Biochemist: The target is prefoldin subunit 4 from core chlorophytes: MATSVDVKLEDQQKINHFSRLNTRVHELEAQLAAKRSDAEDLEEAGNEVMLLDDETAPYVVGECLVHLPREQVEERLHTALDDTQAAIKGLEGDIRSVKAQMAELKTVLYAKFGNSINLEE

The starting minibinder is: SKSLRQKFAEMNEEELEEFVEKLLEEKFGKDSKEFKKLFKDFKKLIKGYMEGNETAARKLRVNVLLLQLQ

Backbone model:
Amino acid sequence: MATSVDVKLEDQQKINHFSRLNTRVHELEAQLAAKRSDAEDLEEAGNEVMLLDDETAPYVVGECLVHLPREQVEERLHTALDDTQAAIKGLEGDIRSVKAQMAELKTVLYAKFGNSINLEE
Amino acid sequence: SKSLRQKFAEMNEEELEEFVEKLLEEKFGKDSKEFKKLFKDFKKLIKGYMEGNETAARKLRVNVLLLQLQ
């Protein structure tokens, strides 16, 4: 890094911290995408179960893996959806927090070094 | 992301059987009694789906979704 401003140890530590936070954000965003997909699947499953007749709830093949009364399947899906929605909210909060930290570091580092650095996200 | 309904619409019977086989293998192991029994049942549902039986299609989708969530 060539600049008219000396890079101190604490500046390097901030750059390294930004890099770790960026990795963390990508990890969290992948988890969030997976949870959102789960929520969509749970909603889809609930819609499909509602359209089955009562005798043929998921066990209609008789020996199928899911050998449950329709009402019990609906209850399990509702609980799983609630849990998944809560996880989504938690991940959204975590992402906002990490991005806020990254923005703060970005502001401080660019104020000191200007065009001499490039913080890739 | 694509719904399961959309994903299945893009698959032929062989692809759908492979998709389900992979899921069951991941959950129960390749040589388990559960795998053999469930795969036989799922193949019946897949056949019904391919023949346009809407009840079979719904049962197939529900059971695949439940497997994915375990």

Structural biologist: Every structure and binding effect here is computed, not measured.

Biochemist: What does L4H do in the binder's first helix?

Structural biologist: Predicted binding is about the same, so leucine stays. L4 makes a backbone hydrogen bond to target E44, while histidine only grazes target D41 and E44.

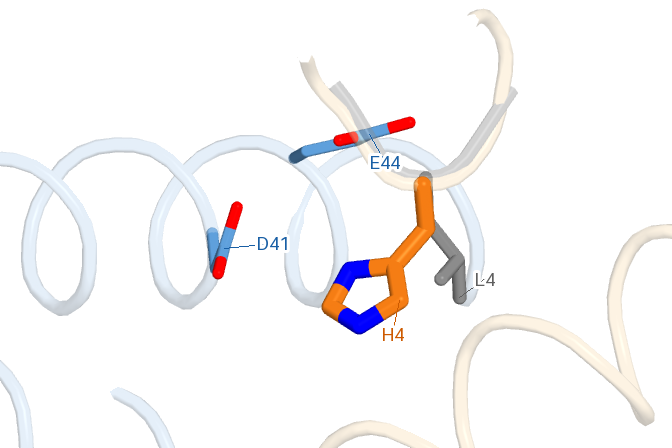
L4H beside target D41 and E44, with the old side chain gray, the new one orange and target residues blue. The close-ups each come from a single predicted structure, whose polar contacts are dashed; a bond that most other predictions lack is treated as absent in the text.

Biochemist: And L67F, in helix 4?

Structural biologist: It is predicted to be neutral and is not kept. Leucine has no lasting contact with the target; phenylalanine reaches target V60, to no evident benefit.

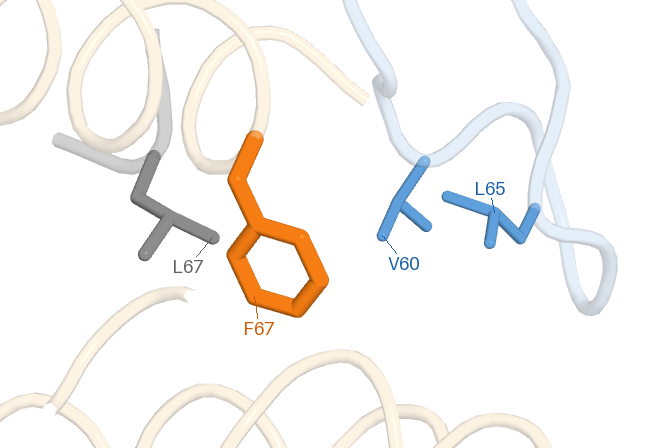
L67F with target V60 and L65.

Biochemist: What about the same substitution in helix 3, L38F?

Structural biologist: Computed binding holds steady, as does the baseline. Leucine rests against target strand residues C64 and L65, and the ring retains only L65.

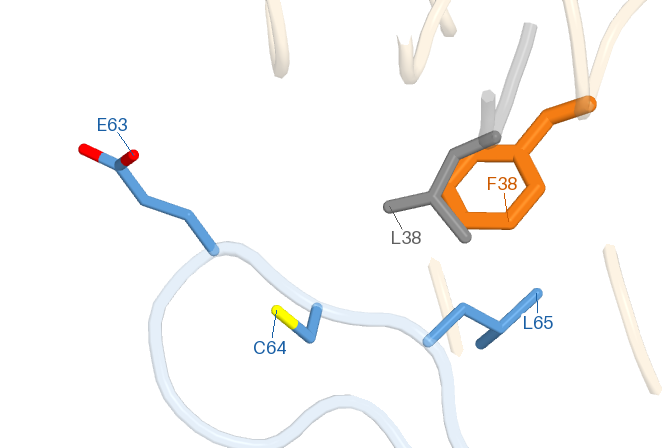
L38F with target E63, C64 and L65.

Biochemist: How do L4K, F28M and K37H fare together?

Structural biologist: Predicted affinity is higher, and all three enter the baseline. K4 trades the backbone bond to target E44 for a salt bridge with target D41. In a loop, M28 touches target E63, where phenylalanine had no steady partner. Position 37, in helix 3, makes no regular contact either way. This round cannot assign credit to any one substitution.

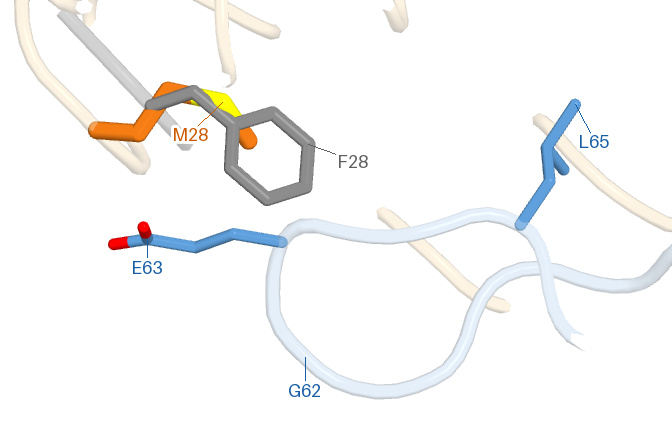
F28M with target G62, E63 and L65.

Biochemist: What happens with R61N, L67I and L69M, all in helix 4?

Structural biologist: Computed binding goes down, so they are dropped. In the baseline, R61 pairs with target E48, while L67 and L69 lean on target V60 and L42. The variant cannot be placed reliably. Losing the charge pair is a plausible cause, but it is not isolated.

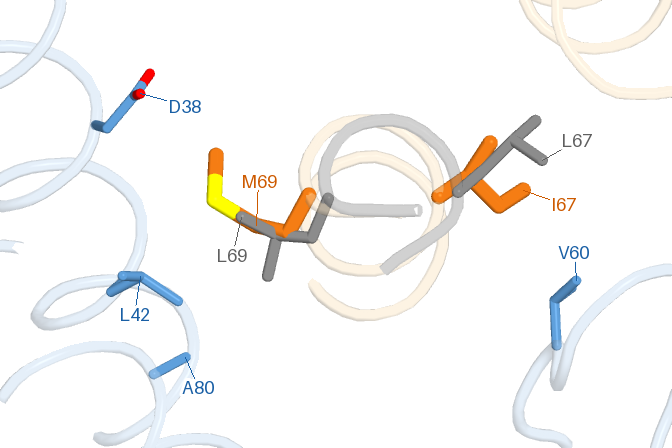
L69M and L67I with target D38, L42, V60 and A80.

Biochemist: And K59M, in the same helix?

Structural biologist: Predicted binding is stronger, and methionine is kept. Lysine touches target L52 and forms a salt bridge with target D54; methionine instead lies against target P58. A nonpolar chain probably suits that patch well enough to outweigh the lost bridge.

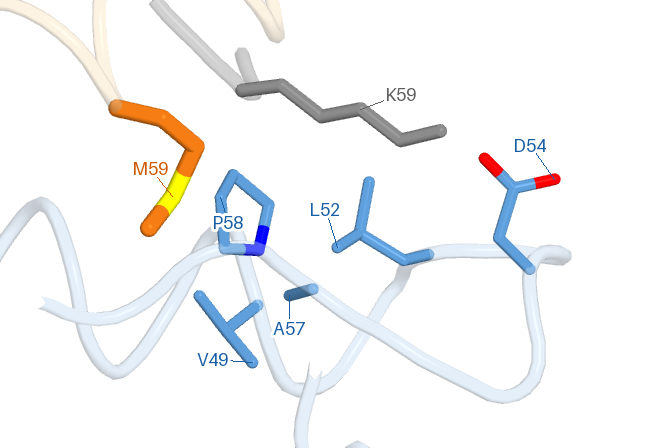
K59M with target L52, D54 and P58.

Biochemist: What if K4L puts the original leucine back?

Structural biologist: That is expected to help, and it carries forward. By now lysine only brushes target D41, whereas leucine nestles against it and makes a backbone hydrogen bond. This suggests the earlier triple owed its gain to M28, H37 or both, though the background has changed.

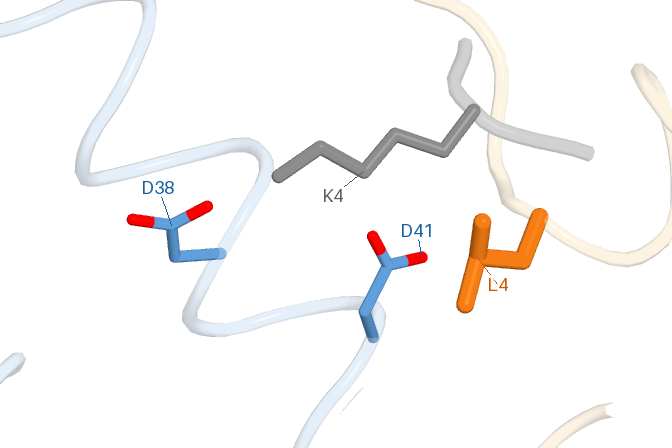
K4L with target D38 and D41.

Biochemist: How does R58F do in helix 4?

Structural biologist: Predicted affinity is far lower, so arginine stays. It forms a salt bridge with target E48 and lies along target L51 and L52. There is no trustworthy model of the variant's contacts, but phenylalanine cannot supply that charge, which may explain the loss.

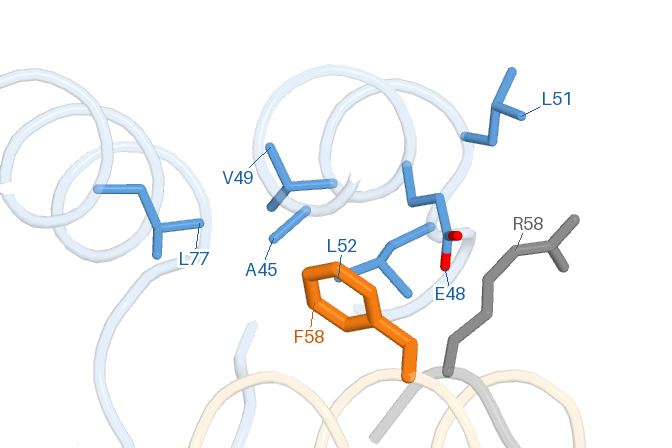
R58F with target E48, L51 and L52.

Biochemist: And Q70H, at the binder's C-terminus?

Structural biologist: Computed binding goes down sharply, and it is rejected. Glutamine sits against the target's loop residue G62 and hydrogen-bonds to its backbone. Histidine holds no stable contact, perhaps because its ring cannot reproduce the flexible amide's geometry.

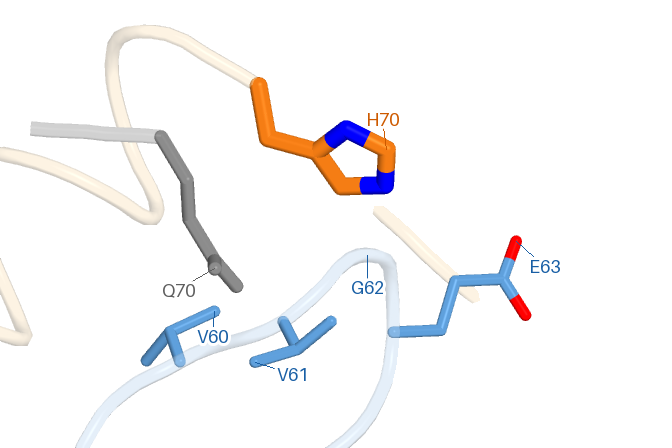
Q70H with target V60, V61, G62 and E63.

Biochemist: What does D41F do in the binder's third helix?

Structural biologist: It is predicted to be beneficial and joins the baseline. Aspartate touches only target L65, while phenylalanine covers target P58 as well. Binder H37 and L38 also gain contacts with target L65 and V60, respectively. This nonpolar strand surface likely prefers a ring to a carboxylate, which is costly to bury.

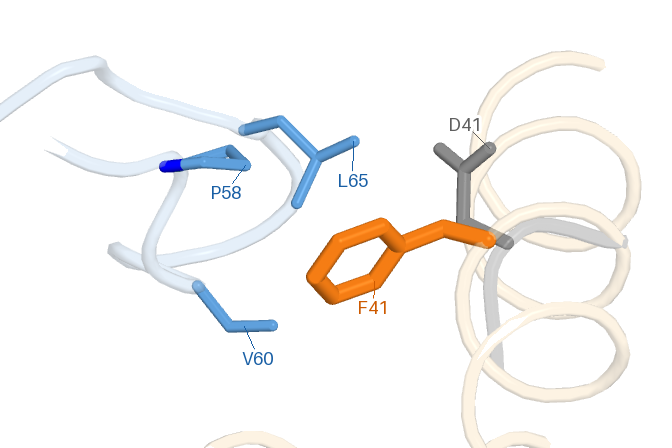
D41F with target P58, V60 and L65.

Biochemist: How does L67F fare on this baseline?

Structural biologist: Again predicted affinity hardly moves, and leucine remains. The ring turns a glancing touch of target V60 into fuller packing, but more contact need not mean a better design.

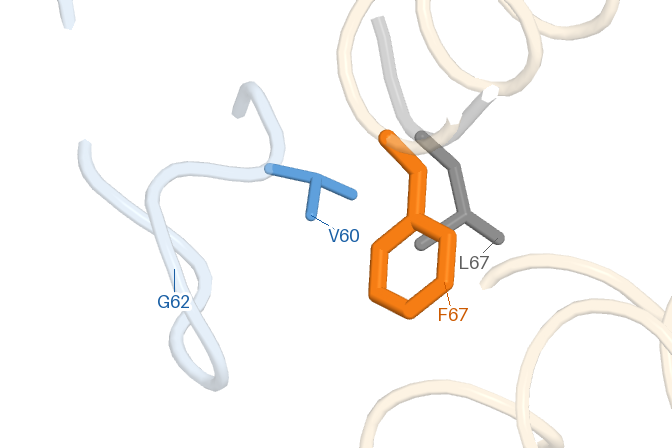
L67F with target V60 and G62.

Biochemist: And L69Q, near the end of helix 4?

Structural biologist: It is expected to hurt badly and is discarded. Leucine packs against target L42; glutamine meets target A80 instead, and the binder shifts. Binder R5 loses its salt bridges to target E44 and E48 and pairs with target D41. The hydrophobic contact may help hold the binder in register.

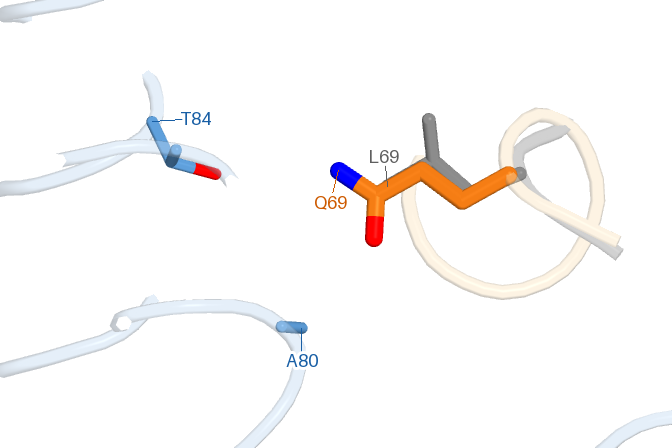
L69Q with target A80 and T84, the old binder overlaid on the new pose.

Biochemist: What about Q70I next door?

Structural biologist: Predicted binding is much weaker, so glutamine stays. The bond to target G62 disappears and the binder moves, with isoleucine touching target L68 and making a backbone hydrogen bond to target R76. Both histidine and isoleucine lose G62, which points to that bond as an anchor.

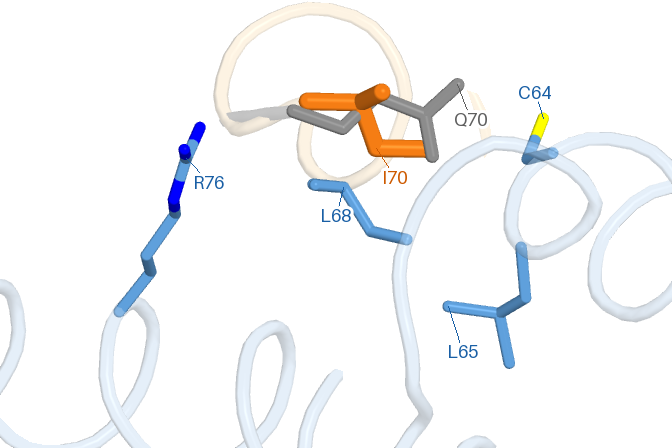
Q70I with target L68 and R76, the old binder overlaid on the new pose.

Biochemist: What comes of combining F41M, T55W and Q70Y?

Structural biologist: The set is predicted to be strongly deleterious, and none is kept. The binder docks differently. Its residue 41 leaves target P58 and L65 for E63 and C64. Residue 55, in helix 4, skims target E48 and V60 instead of L52, and residue 70 gives up target G62 for a faint touch of R76. Losing glutamine is a reasonable suspect, but the effects are entangled.

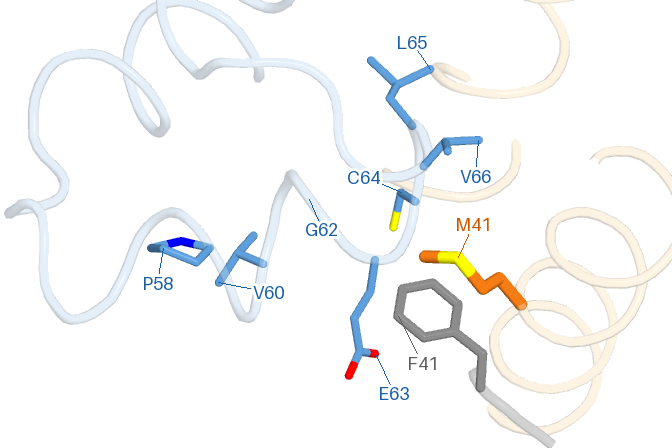
F41M with target P58, E63, C64 and L65.

Biochemist: And T55W alone?

Structural biologist: Computed binding is essentially unchanged, so threonine stays. It scarcely reaches target L52, whereas tryptophan packs there and hydrogen-bonds to target D54. Tryptophan by itself therefore seems unlikely to explain the previous round.

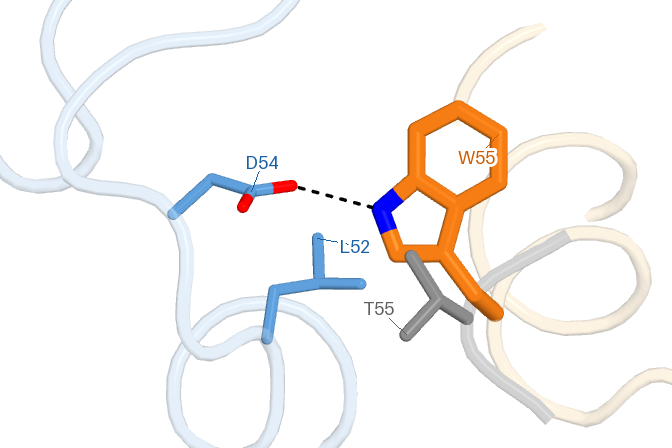
T55W with target L52 and D54.

Biochemist: What does L65V do in the binder's fourth helix?

Structural biologist: Computed binding goes up, making this the baseline. Valine keeps leucine's contacts with target D41 and L42 and adds A45. Binder L66 and L69 gain target L77 and A80, respectively, and binder R58 regains its bridge to target E48. The smaller side chain may let the helix settle more snugly.

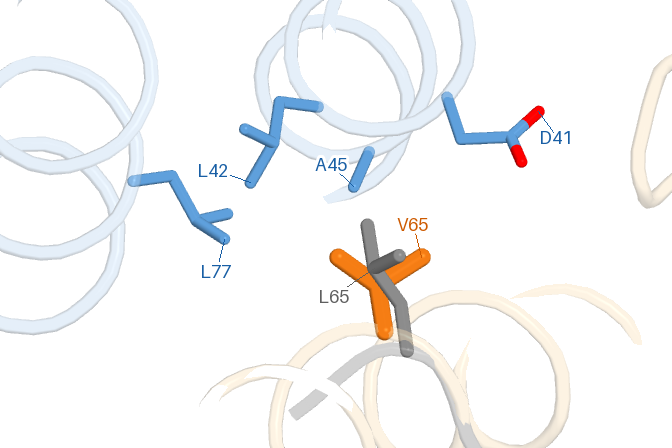
L65V with target D41, L42, A45 and L77.

Biochemist: And L4N, back in helix 1?

Structural biologist: It is predicted to be neutral, and leucine is retained. Asparagine preserves the backbone hydrogen bond to target D41 and adds side-chain bonding and packing there. With histidine also neutral earlier, the position looks fairly tolerant, although leucine outranks lysine.

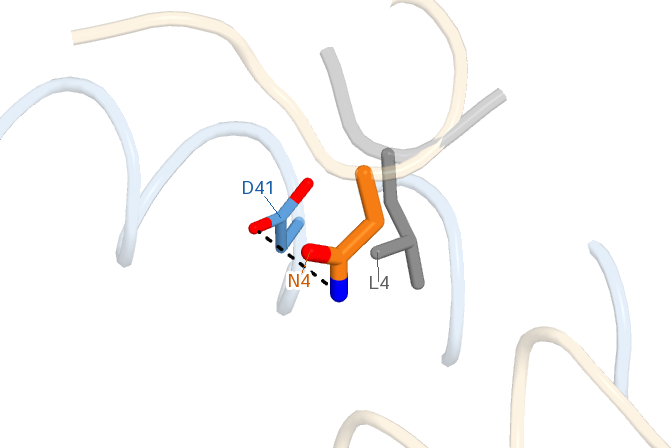
L4N with target D41.

Biochemist: What about E34N, in helix 3?

Structural biologist: Predicted affinity stays level, so it is not adopted. Glutamate sits close to the like charge of target E63, and asparagine replaces that with a hydrogen bond. The contacts do not explain why this brings no gain.

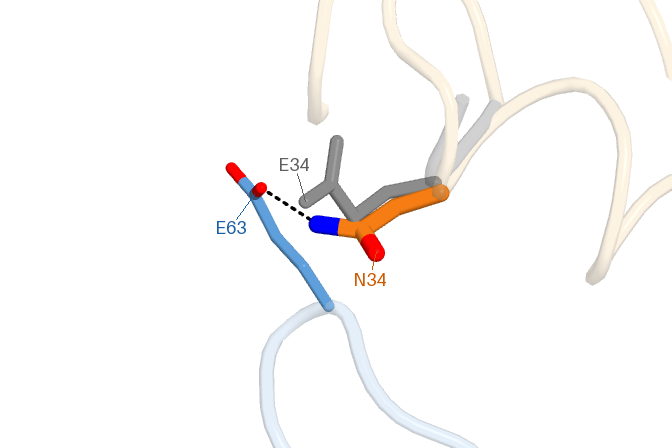
E34N with target E63.

Biochemist: Which design ranks best overall?

Structural biologist: The baseline after L65V, whose predicted binding is far stronger than the start's. It carries F28M, K37H, D41F, K59M and L65V: SKSLRQKFAEMNEEELEEFVEKLLEEKMGKDSKEFKHLFKFFKKLIKGYMEGNETAARMLRVNVVLLQLQ

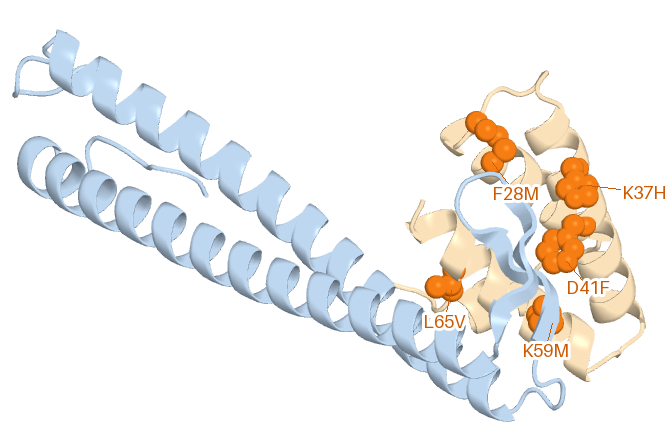
The final complex, with the target pale blue, the binder pale orange and side chains that differ from the start as orange spheres.

Biochemist: So what does this target want from a binder?

Structural biologist: The predictions favor hydrophobic packing flanked by polar anchors. On binder helix 4, that means methionine at 59 against target P58, valines at 62 and 65 around target A45, and leucines at 66 and 69 against target L77, L42 and A80. On helix 3, nonpolar L38, F41 and F42 cover the target's strand residues P58, V60 and L65.

They also favor binder arginines at 5, 58 and 61 facing target E48, and glutamine at 70 bonding to the backbone of target G62. Among these, single substitutions support only R58 and Q70.

Avoid trading binder R58 for an uncharged ring, making L69 polar or replacing Q70, as each is expected to weaken binding greatly. Extra aromatic bulk at binder positions 38, 55 and 67 is tolerated but brings no predicted gain.